User: A phenylalanine on a helix, amid other hydrophobic side chains, stands out in this site on coenzyme PQQ synthesis protein D from Eubacteriales. I have a nanobody against it, with both chains numbered sequentially.

Target: MKIKEGFILRKIAGEDIVVPIGNNIADFNGVIRLNESAGFLWKTLQEEISKEDLISSLIKEYEIDETLATKDVEGFLSILEEHKAIEGI

Starting nanobody: QVQLVESGGGLVQAGGSLRLSCAASGSTSLILSMGWYRQAPGKQRELVAVIPRIGLALYADSVEGRSTISSDNAKNTVYLQLSSLKPEDTAVYYCNAVAKVSPGSDEKVNYWGQGTQVTVSS

Folding the sequences together gives this model.
Amino acid sequence: MKIKEGFILRKIAGEDIVVPIGNNIADFNGVIRLNESAGFLWKTLQEEISKEDLISSLIKEYEIDETLATKDVEGFLSILEEHKAIEGI
Amino acid sequence: QVQLVESGGGLVQAGGSLRLSCAASGSTSLILSMGWYRQAPGKQRELVAVIPRIGLALYADSVEGRSTISSDNAKNTVYLQLSSLKPEDTAVYYCNAVAKVSPGSDEKVNYWGQGTQVTVSS
Repeated sequence: MKIKEGFILRKIAGEDIVVPIGNNIADFNGVIRLNESAGFLWKTLQEEISKEDLISSLIKEYEIDETLATKDVEGFLSILEEHKAIEGI
Repeated sequence: QVQLVESGGGLVQAGGSLRLSCAASGSTSLILSMGWYRQAPGKQRELVAVIPRIGLALYADSVEGRSTISSDNAKNTVYLQLSSLKPEDTAVYYCNAVAKVSPGSDEKVNYWGQGTQVTVSS
């Protein structure tokens, strides 16, 4: 799974803000604000990755337990899927 | 099962602010995200804002810059702060939760609150 082409990430006041461009404007009517850890997931999803590997990457980066990392990743992916920001899911 | 209880709606003058609250109870460990939708008379229900447990918040274009969604995970409660309110923000605001059907399931279910009326007078 991988984030679709056509999103711009801009850093404003220490936050990452993601907006759609081009063809994604029709499917995605909003903006995403990401903190540091959500920004890590967003950047990791710029390349094809499995859910298991994404969870493992979050555990390694932030040294959190697997149950919390799984819940965080599943919540993150659920929102991206519903708002048509991710492919291969 | 998950139950959602909204509060904080009411009548406010244009330019004003309101804070909506939604408390979740029941099987709250299964919740992946919570959010707010709204429905004005004669219109389709539309997204306002949604937040998962990780530090992400998604906002609809119509409220970007005028709203903040936040959560208190210890209380299983989400808040929607609305500011610079306009008459077109008048709607019933519904709390939503997306949850797993069971701990090991990939299946998801939506839960909805009863709605709270927000009325913005000009």

Expert: That residue is the target's Phe76. Every structure and binding effect here is inferred by computation, not observed. Each design is compared with the parent sequence, meaning the best so far.

User: Does the nanobody bind better with Ala57→Thr in CDR2?

Expert: No, it is predicted to bind worse. Ala57 pairs backbone to backbone with the target's Arg33, and the mutant has no reliable pose. A branched side chain may crowd this pairing.

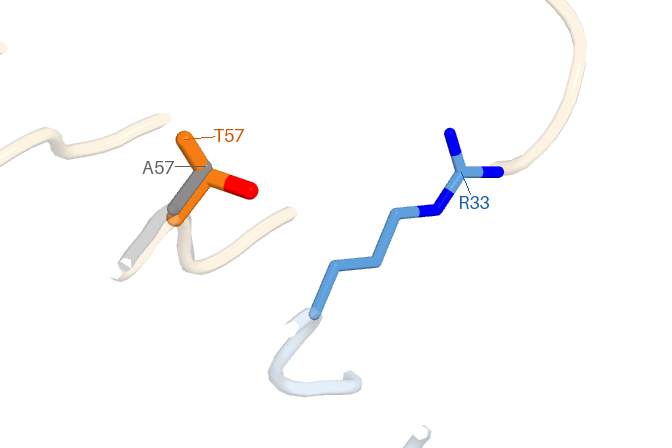
Ala57→Thr beside Arg33, with the old side chain gray, the new one orange and target residues blue. Only one of the repeated predictions is pictured each time, with dashes for its possible hydrogen bonds; the discussion ignores those that don't recur across predictions.

User: Judge Val98→Phe in CDR3: does binding drop?

Expert: Yes, predicted binding drops. Val98 only grazes the target's Ser78, and the mutant's placement is uncertain. There may be no room for a ring.

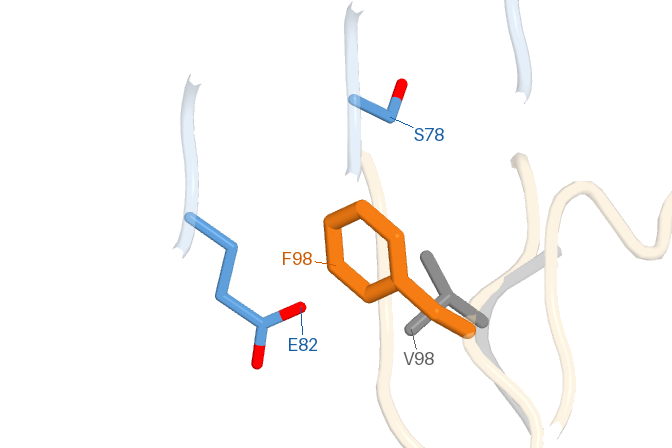
Val98→Phe near the target's Ser78 and Glu82.

User: Does Leu58→Tyr in CDR2 help or hurt?

Expert: It hurts in the model. The nanobody's Leu58 rests against the target's Phe28, Ile32 and His83, while tyrosine yields no dependable complex. This largely hydrophobic patch seems to suit a compact, nonpolar side chain.

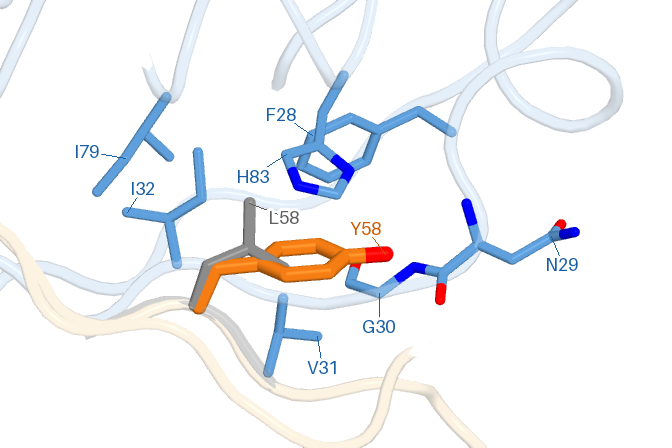
Leu58→Tyr overlaid on the parent pose, near the target's Phe28, Ile32 and His83.

User: Do Ser29→Tyr in CDR1 and Ala99→Gln in CDR3 give better affinity?

Expert: No, poorer predicted affinity. Ser29 makes a backbone hydrogen bond to the target's Lys71, and Ala99 has no lasting contact. The double mutant's pose is unresolved, and either mutation could be responsible.

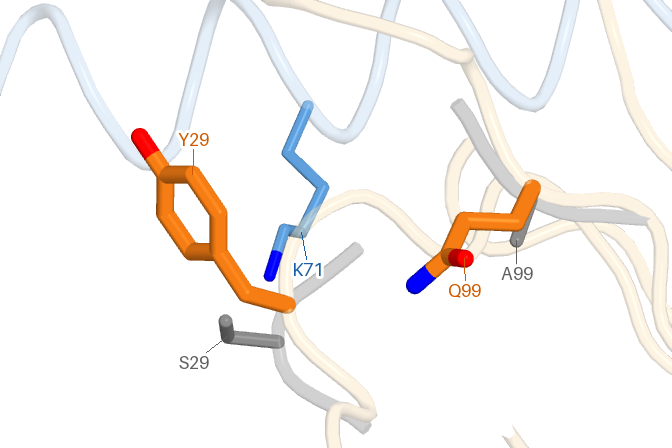
Ser29→Tyr and Ala99→Gln overlaid on the parent pose, with the target's Lys71.

User: Is binding better with Leu32→Arg in CDR1 and Pro52→Tyr in CDR2?

Expert: No, it is computed to be worse. Leu32 leans on the target's Glu74 and Pro52 on Gly75 and Ile79, but the mutant cannot be placed reliably. Tyrosine may be too bulky so near the helix, though the two effects cannot be separated.

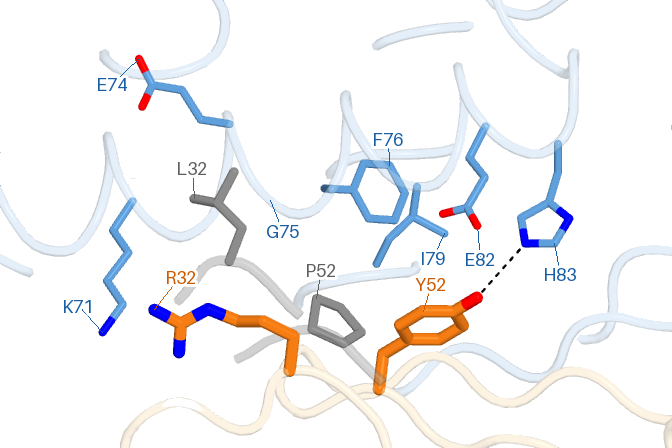
Pro52→Tyr and Leu32→Arg near the target's Glu74, Gly75 and Ile79.

User: Does binding drop with Ala57→His?

Expert: Yes, it is expected to drop. As with threonine, no trustworthy pose remains to show the backbone pairing with the target's Arg33. Both results suggest a preference for a small residue.

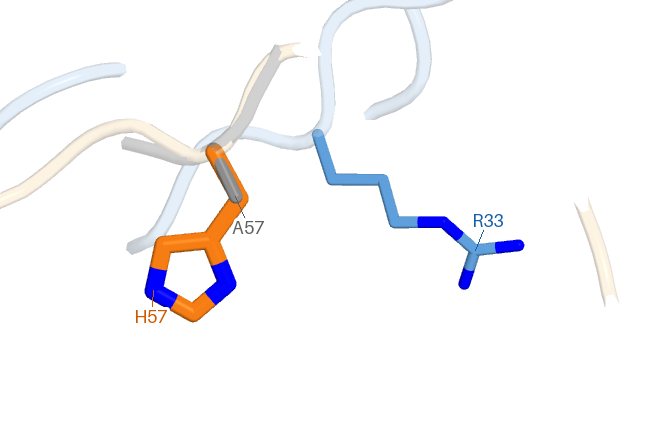
Ala57→His beside the target's Arg33.

User: Does Leu32→Ala alone help or hurt?

Expert: It is predicted to hurt, leaving the docking uncertain. Alanine probably cannot replace leucine's nonpolar contact with the target's Glu74.

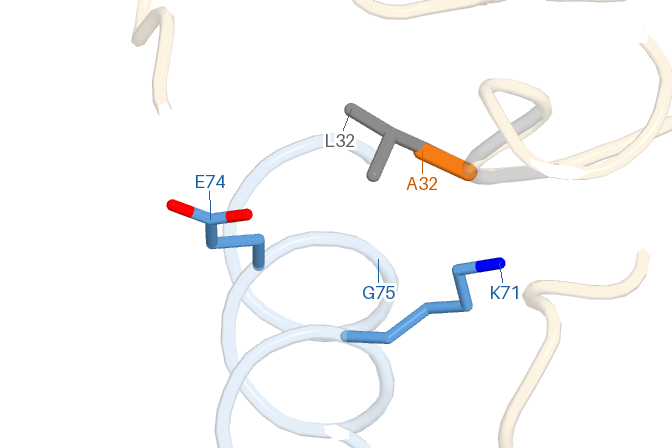
Leu32→Ala overlaid on the parent pose, near the target's Lys71, Glu74 and Gly75.

User: Do Leu56→Ile in CDR2 and Lys108→Gln in CDR3 improve affinity?

Expert: No, modelled affinity is poorer. Leu56 nestles among the target's Ile32, Leu34, Phe76 and Ile79, while Lys108 touches Ser78 and forms a salt bridge with Glu81. No clear pose emerges, and either the earlier branching at 56 or the lost charge at 108 could explain that.

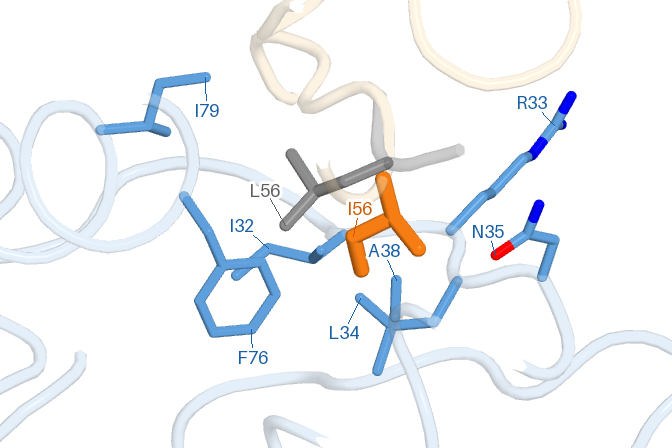
Leu56→Ile overlaid on the parent pose, among the target's Ile32, Leu34, Phe76 and Ile79.

User: Does it bind better with Gly55→Asn in CDR2?

Expert: No, worse by prediction, with an unsettled pose. Gly55 hydrogen-bonds to the backbone of the target's Asn35, and the loop may need glycine's flexibility or small size to do so.

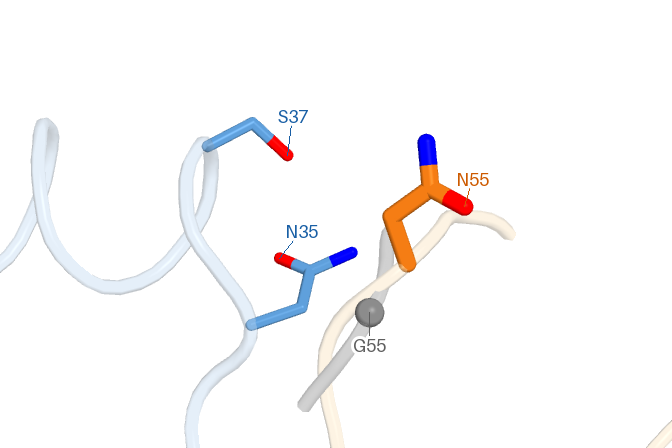
Gly55→Asn overlaid on the parent pose, near the target's Asn35 and Ser37.

User: Judge Ser29→Arg: does binding drop?

Expert: Yes, computed binding drops, and the complex is poorly defined. Arginine puts positive charge where Ser29's backbone meets the target's Lys71. Since the design containing tyrosine also fares worse, bulk may matter too.

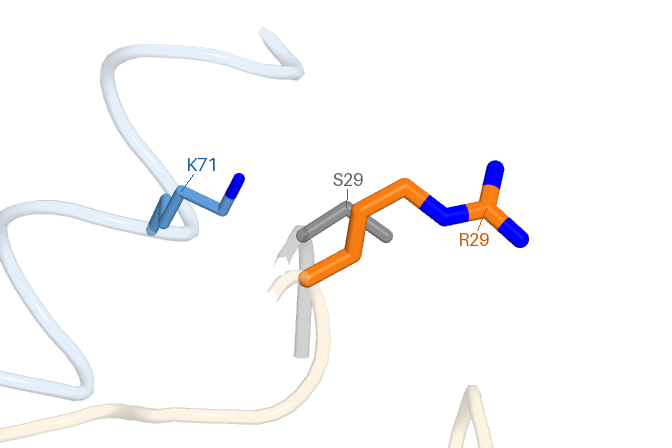
Ser29→Arg beside the target's Lys71.

User: Does Leu56→Met help or hurt?

Expert: It helps greatly in the prediction, and this design becomes the parent sequence. Met56 meets the same target residues as leucine: Ile32, Leu34, Phe76 and Ile79. Elsewhere, the nanobody's Tyr37 loses its hydrogen bond to Glu82. The contacts do not explain the gain, but a flexible, unbranched chain may fit this pocket better than leucine or isoleucine.

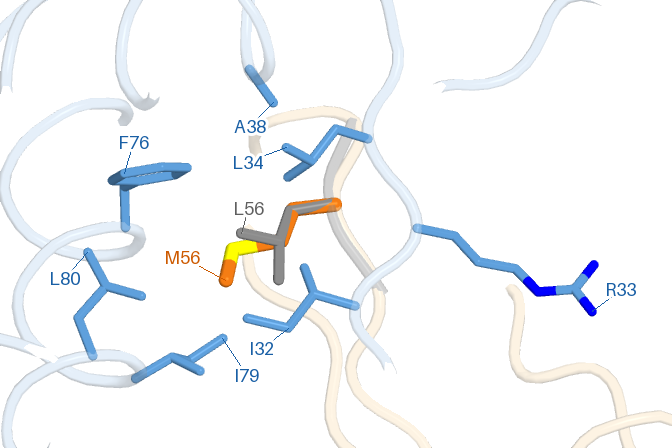
Leu56→Met among the target's Ile32, Leu34, Phe76 and Ile79.

User: Does Ile54→Gln in CDR2 give better affinity than this new parent sequence has?

Expert: No, far poorer predicted affinity. Ile54 lies against the target's Ser37, Ala38, Leu41, Asp72 and Phe76, whereas glutamine gives no credible pose. Burying a polar amide there is probably costly.

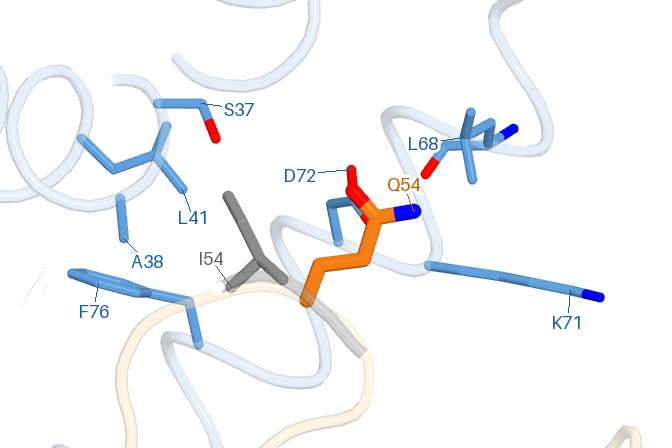
Ile54→Gln overlaid on the parent pose, near the target's Ser37, Ala38, Leu41, Asp72 and Phe76.

User: Is binding better with Ser33→Thr in CDR1 and Asn110→Gln in CDR3?

Expert: Yes, it is predicted to be better, and both mutations carry forward. Thr33 keeps serine's contact with the target's Ile79 and adds Gly75. Gln110 brushes Glu82, where asparagine had no steady partner. The nanobody's Leu58 also gains Gly30, while Lys108 leaves Ser78. Threonine's extra methyl may fill space against the helix, but neither mutation can be credited alone.

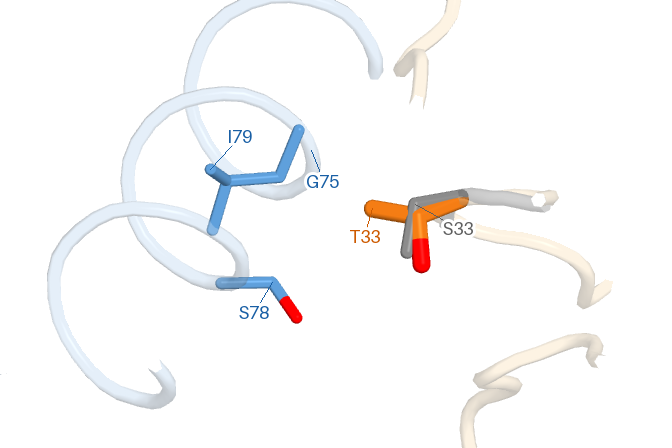
Ser33→Thr near the target's Gly75, Ser78 and Ile79.

User: Judge Leu58→Asn with Tyr59→Phe in CDR2: does binding drop?

Expert: Yes, it drops steeply in the model, with no convincing pose. The nanobody's Leu58 covers the target's Phe28, Gly30, Ile32, Ile79 and His83, while Tyr59 pairs with Val31's backbone and rests on Arg33. Polar asparagine seems ill suited to that patch, though losing tyrosine's hydroxyl may contribute.

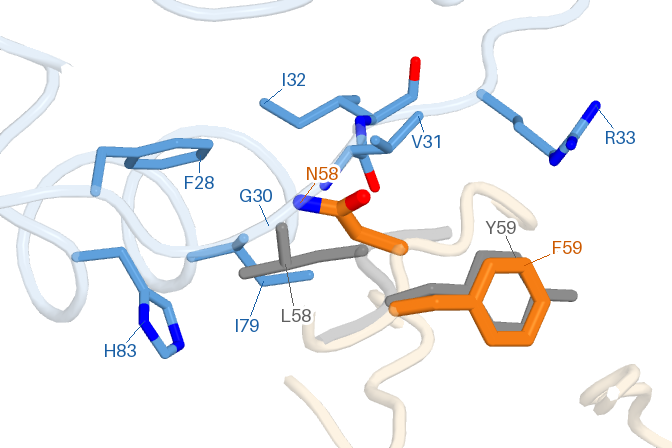
Leu58→Asn and Tyr59→Phe overlaid on the parent pose, near the target's Phe28, Val31, Ile32 and Arg33.

User: Does Pro52→Ala help or hurt?

Expert: It is predicted to help, and joins the parent sequence. Ala52 still touches the target's Gly75 but gives up Ile79. Ile54 gains a backbone hydrogen bond to Asn35 and contact with the target's own Leu58, and Met56 reaches Leu80. Meanwhile Arg53 leaves the target's Lys71, and the nanobody's Leu58 leaves Gly30. A small residue may let CDR2 settle deeper, consistent with the poorer design containing tyrosine here.

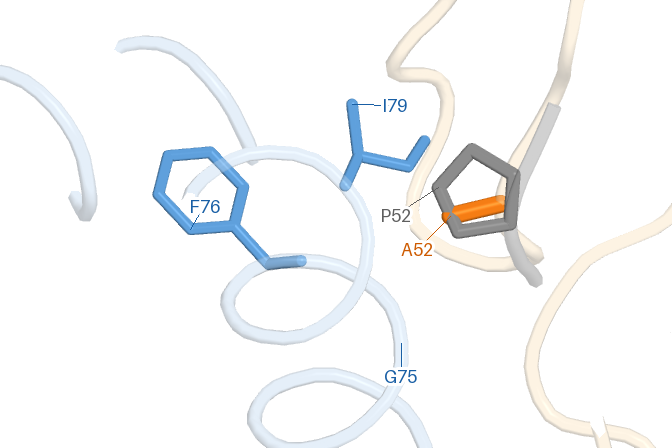
Pro52→Ala near the target's Gly75, Phe76 and Ile79.

User: Do Ile54→Leu and Tyr59→Pro give better affinity?

Expert: No, computed affinity is far poorer and the pose is doubtful. Proline lacks the backbone NH, which could break Tyr59's pairing with the target's Val31. Leucine may also fit less well than Ile54 against Leu41 and Phe76, so the cause is ambiguous.

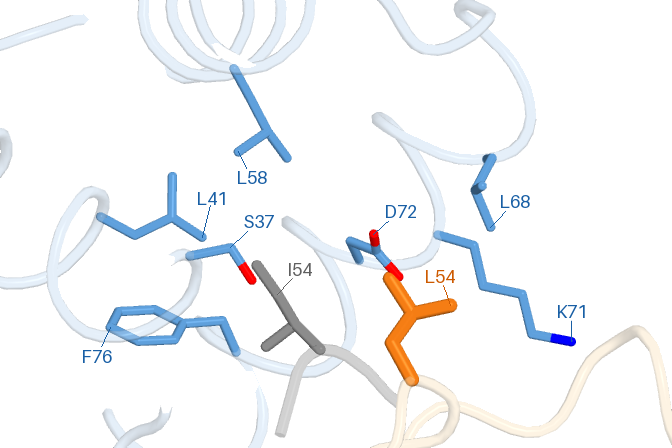
Ile54→Leu overlaid on the parent pose, near the target's Leu41, Leu58 and Phe76.

User: Does it bind better with Lys108→Arg?

Expert: No, about the same in the prediction, so lysine stays. Arginine keeps the salt bridge to the target's Glu81, and also touches and hydrogen-bonds to Ser78. Either positive side chain appears sufficient.

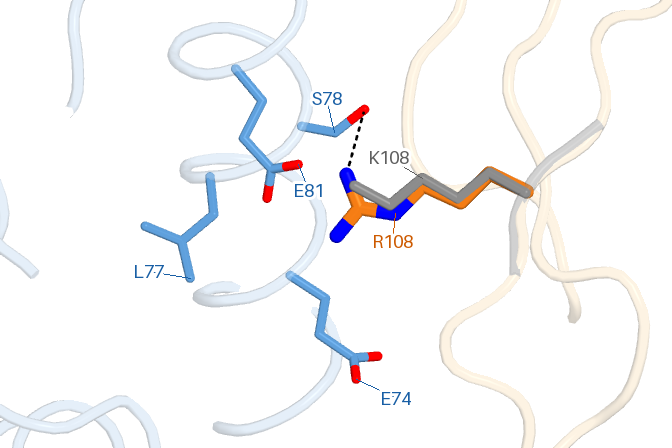
Lys108→Arg near the target's Ser78 and Glu81.

User: Judge Ile31→Tyr in CDR1 together with Lys108→Arg: does binding drop?

Expert: No, predicted binding holds steady, and neither mutation is kept. Tyr31, like isoleucine, only skims the target's Lys71, and Arg108 again engages Ser78 and Glu81. The backbone hydrogen bond to Lys71 passes from the nanobody's Ser29 to Thr28, and its Asp61 gains a hydrogen bond to Gly30's backbone. As arginine alone is neutral, tyrosine seems to add little.

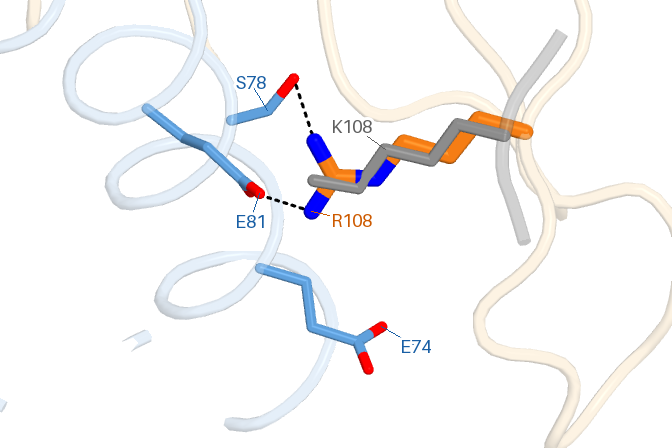
Lys108→Arg near the target's Glu74, Ser78 and Glu81.

User: Does Gln110→Glu help or hurt?

Expert: Neither, by prediction, so glutamine stays. A glancing contact with the target's Glu82 becomes a pair of nearby negative charges, perhaps tolerated because water screens them.

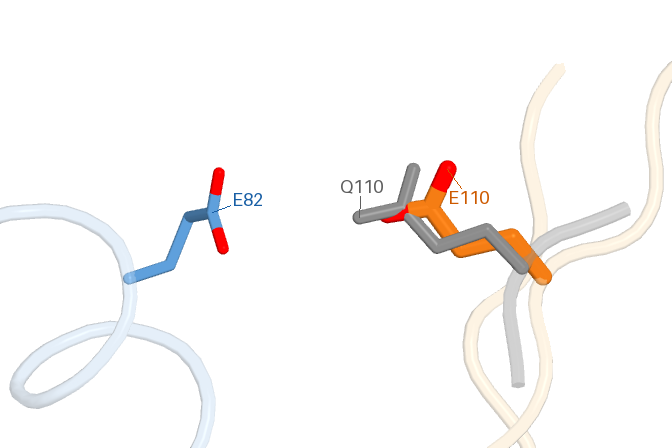
Gln110→Glu beside the target's Glu82.

User: Which design is best overall, and what does this target want?

Expert: The best carries Ser33→Thr, Pro52→Ala, Leu56→Met and Asn110→Gln. It has a confidently modelled interface and is predicted to bind far better than the starting nanobody.

Final sequence: QVQLVESGGGLVQAGGSLRLSCAASGSTSLILTMGWYRQAPGKQRELVAVIARIGMALYADSVEGRSTISSDNAKNTVYLQLSSLKPEDTAVYYCNAVAKVSPGSDEKVQYWGQGTQVTVSS

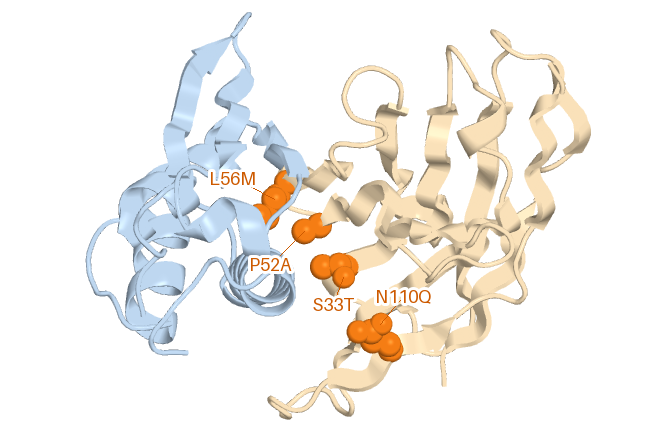
The final complex, with the target pale blue, the nanobody pale orange and side chains differing from the start as orange spheres.

The predictions favor an interface carried by CDR2. Nonpolar Ile54 and flexible Met56 meet the pocket around the target's Phe76, while the nanobody's Leu58 covers Phe28 and Ile32. Gly55, Ala57 and Tyr59 pair with the target's backbone at Asn35, Arg33 and Val31. Small residues are favored at 55 and 57, and at 52 facing the target's Gly75.

Around that core, the favored design keeps small Ser29 by the target's Lys71, nonpolar Leu32 on Glu74, Thr33 on Ile79 and a positive side chain at 108 for Glu81. Positions 31 and 110 appear tolerant. The predictions argue against polar replacements at 54 or 58, arginine at 29, aromatic bulk at 58 or 98, and anything likely to disturb CDR2's backbone pairing.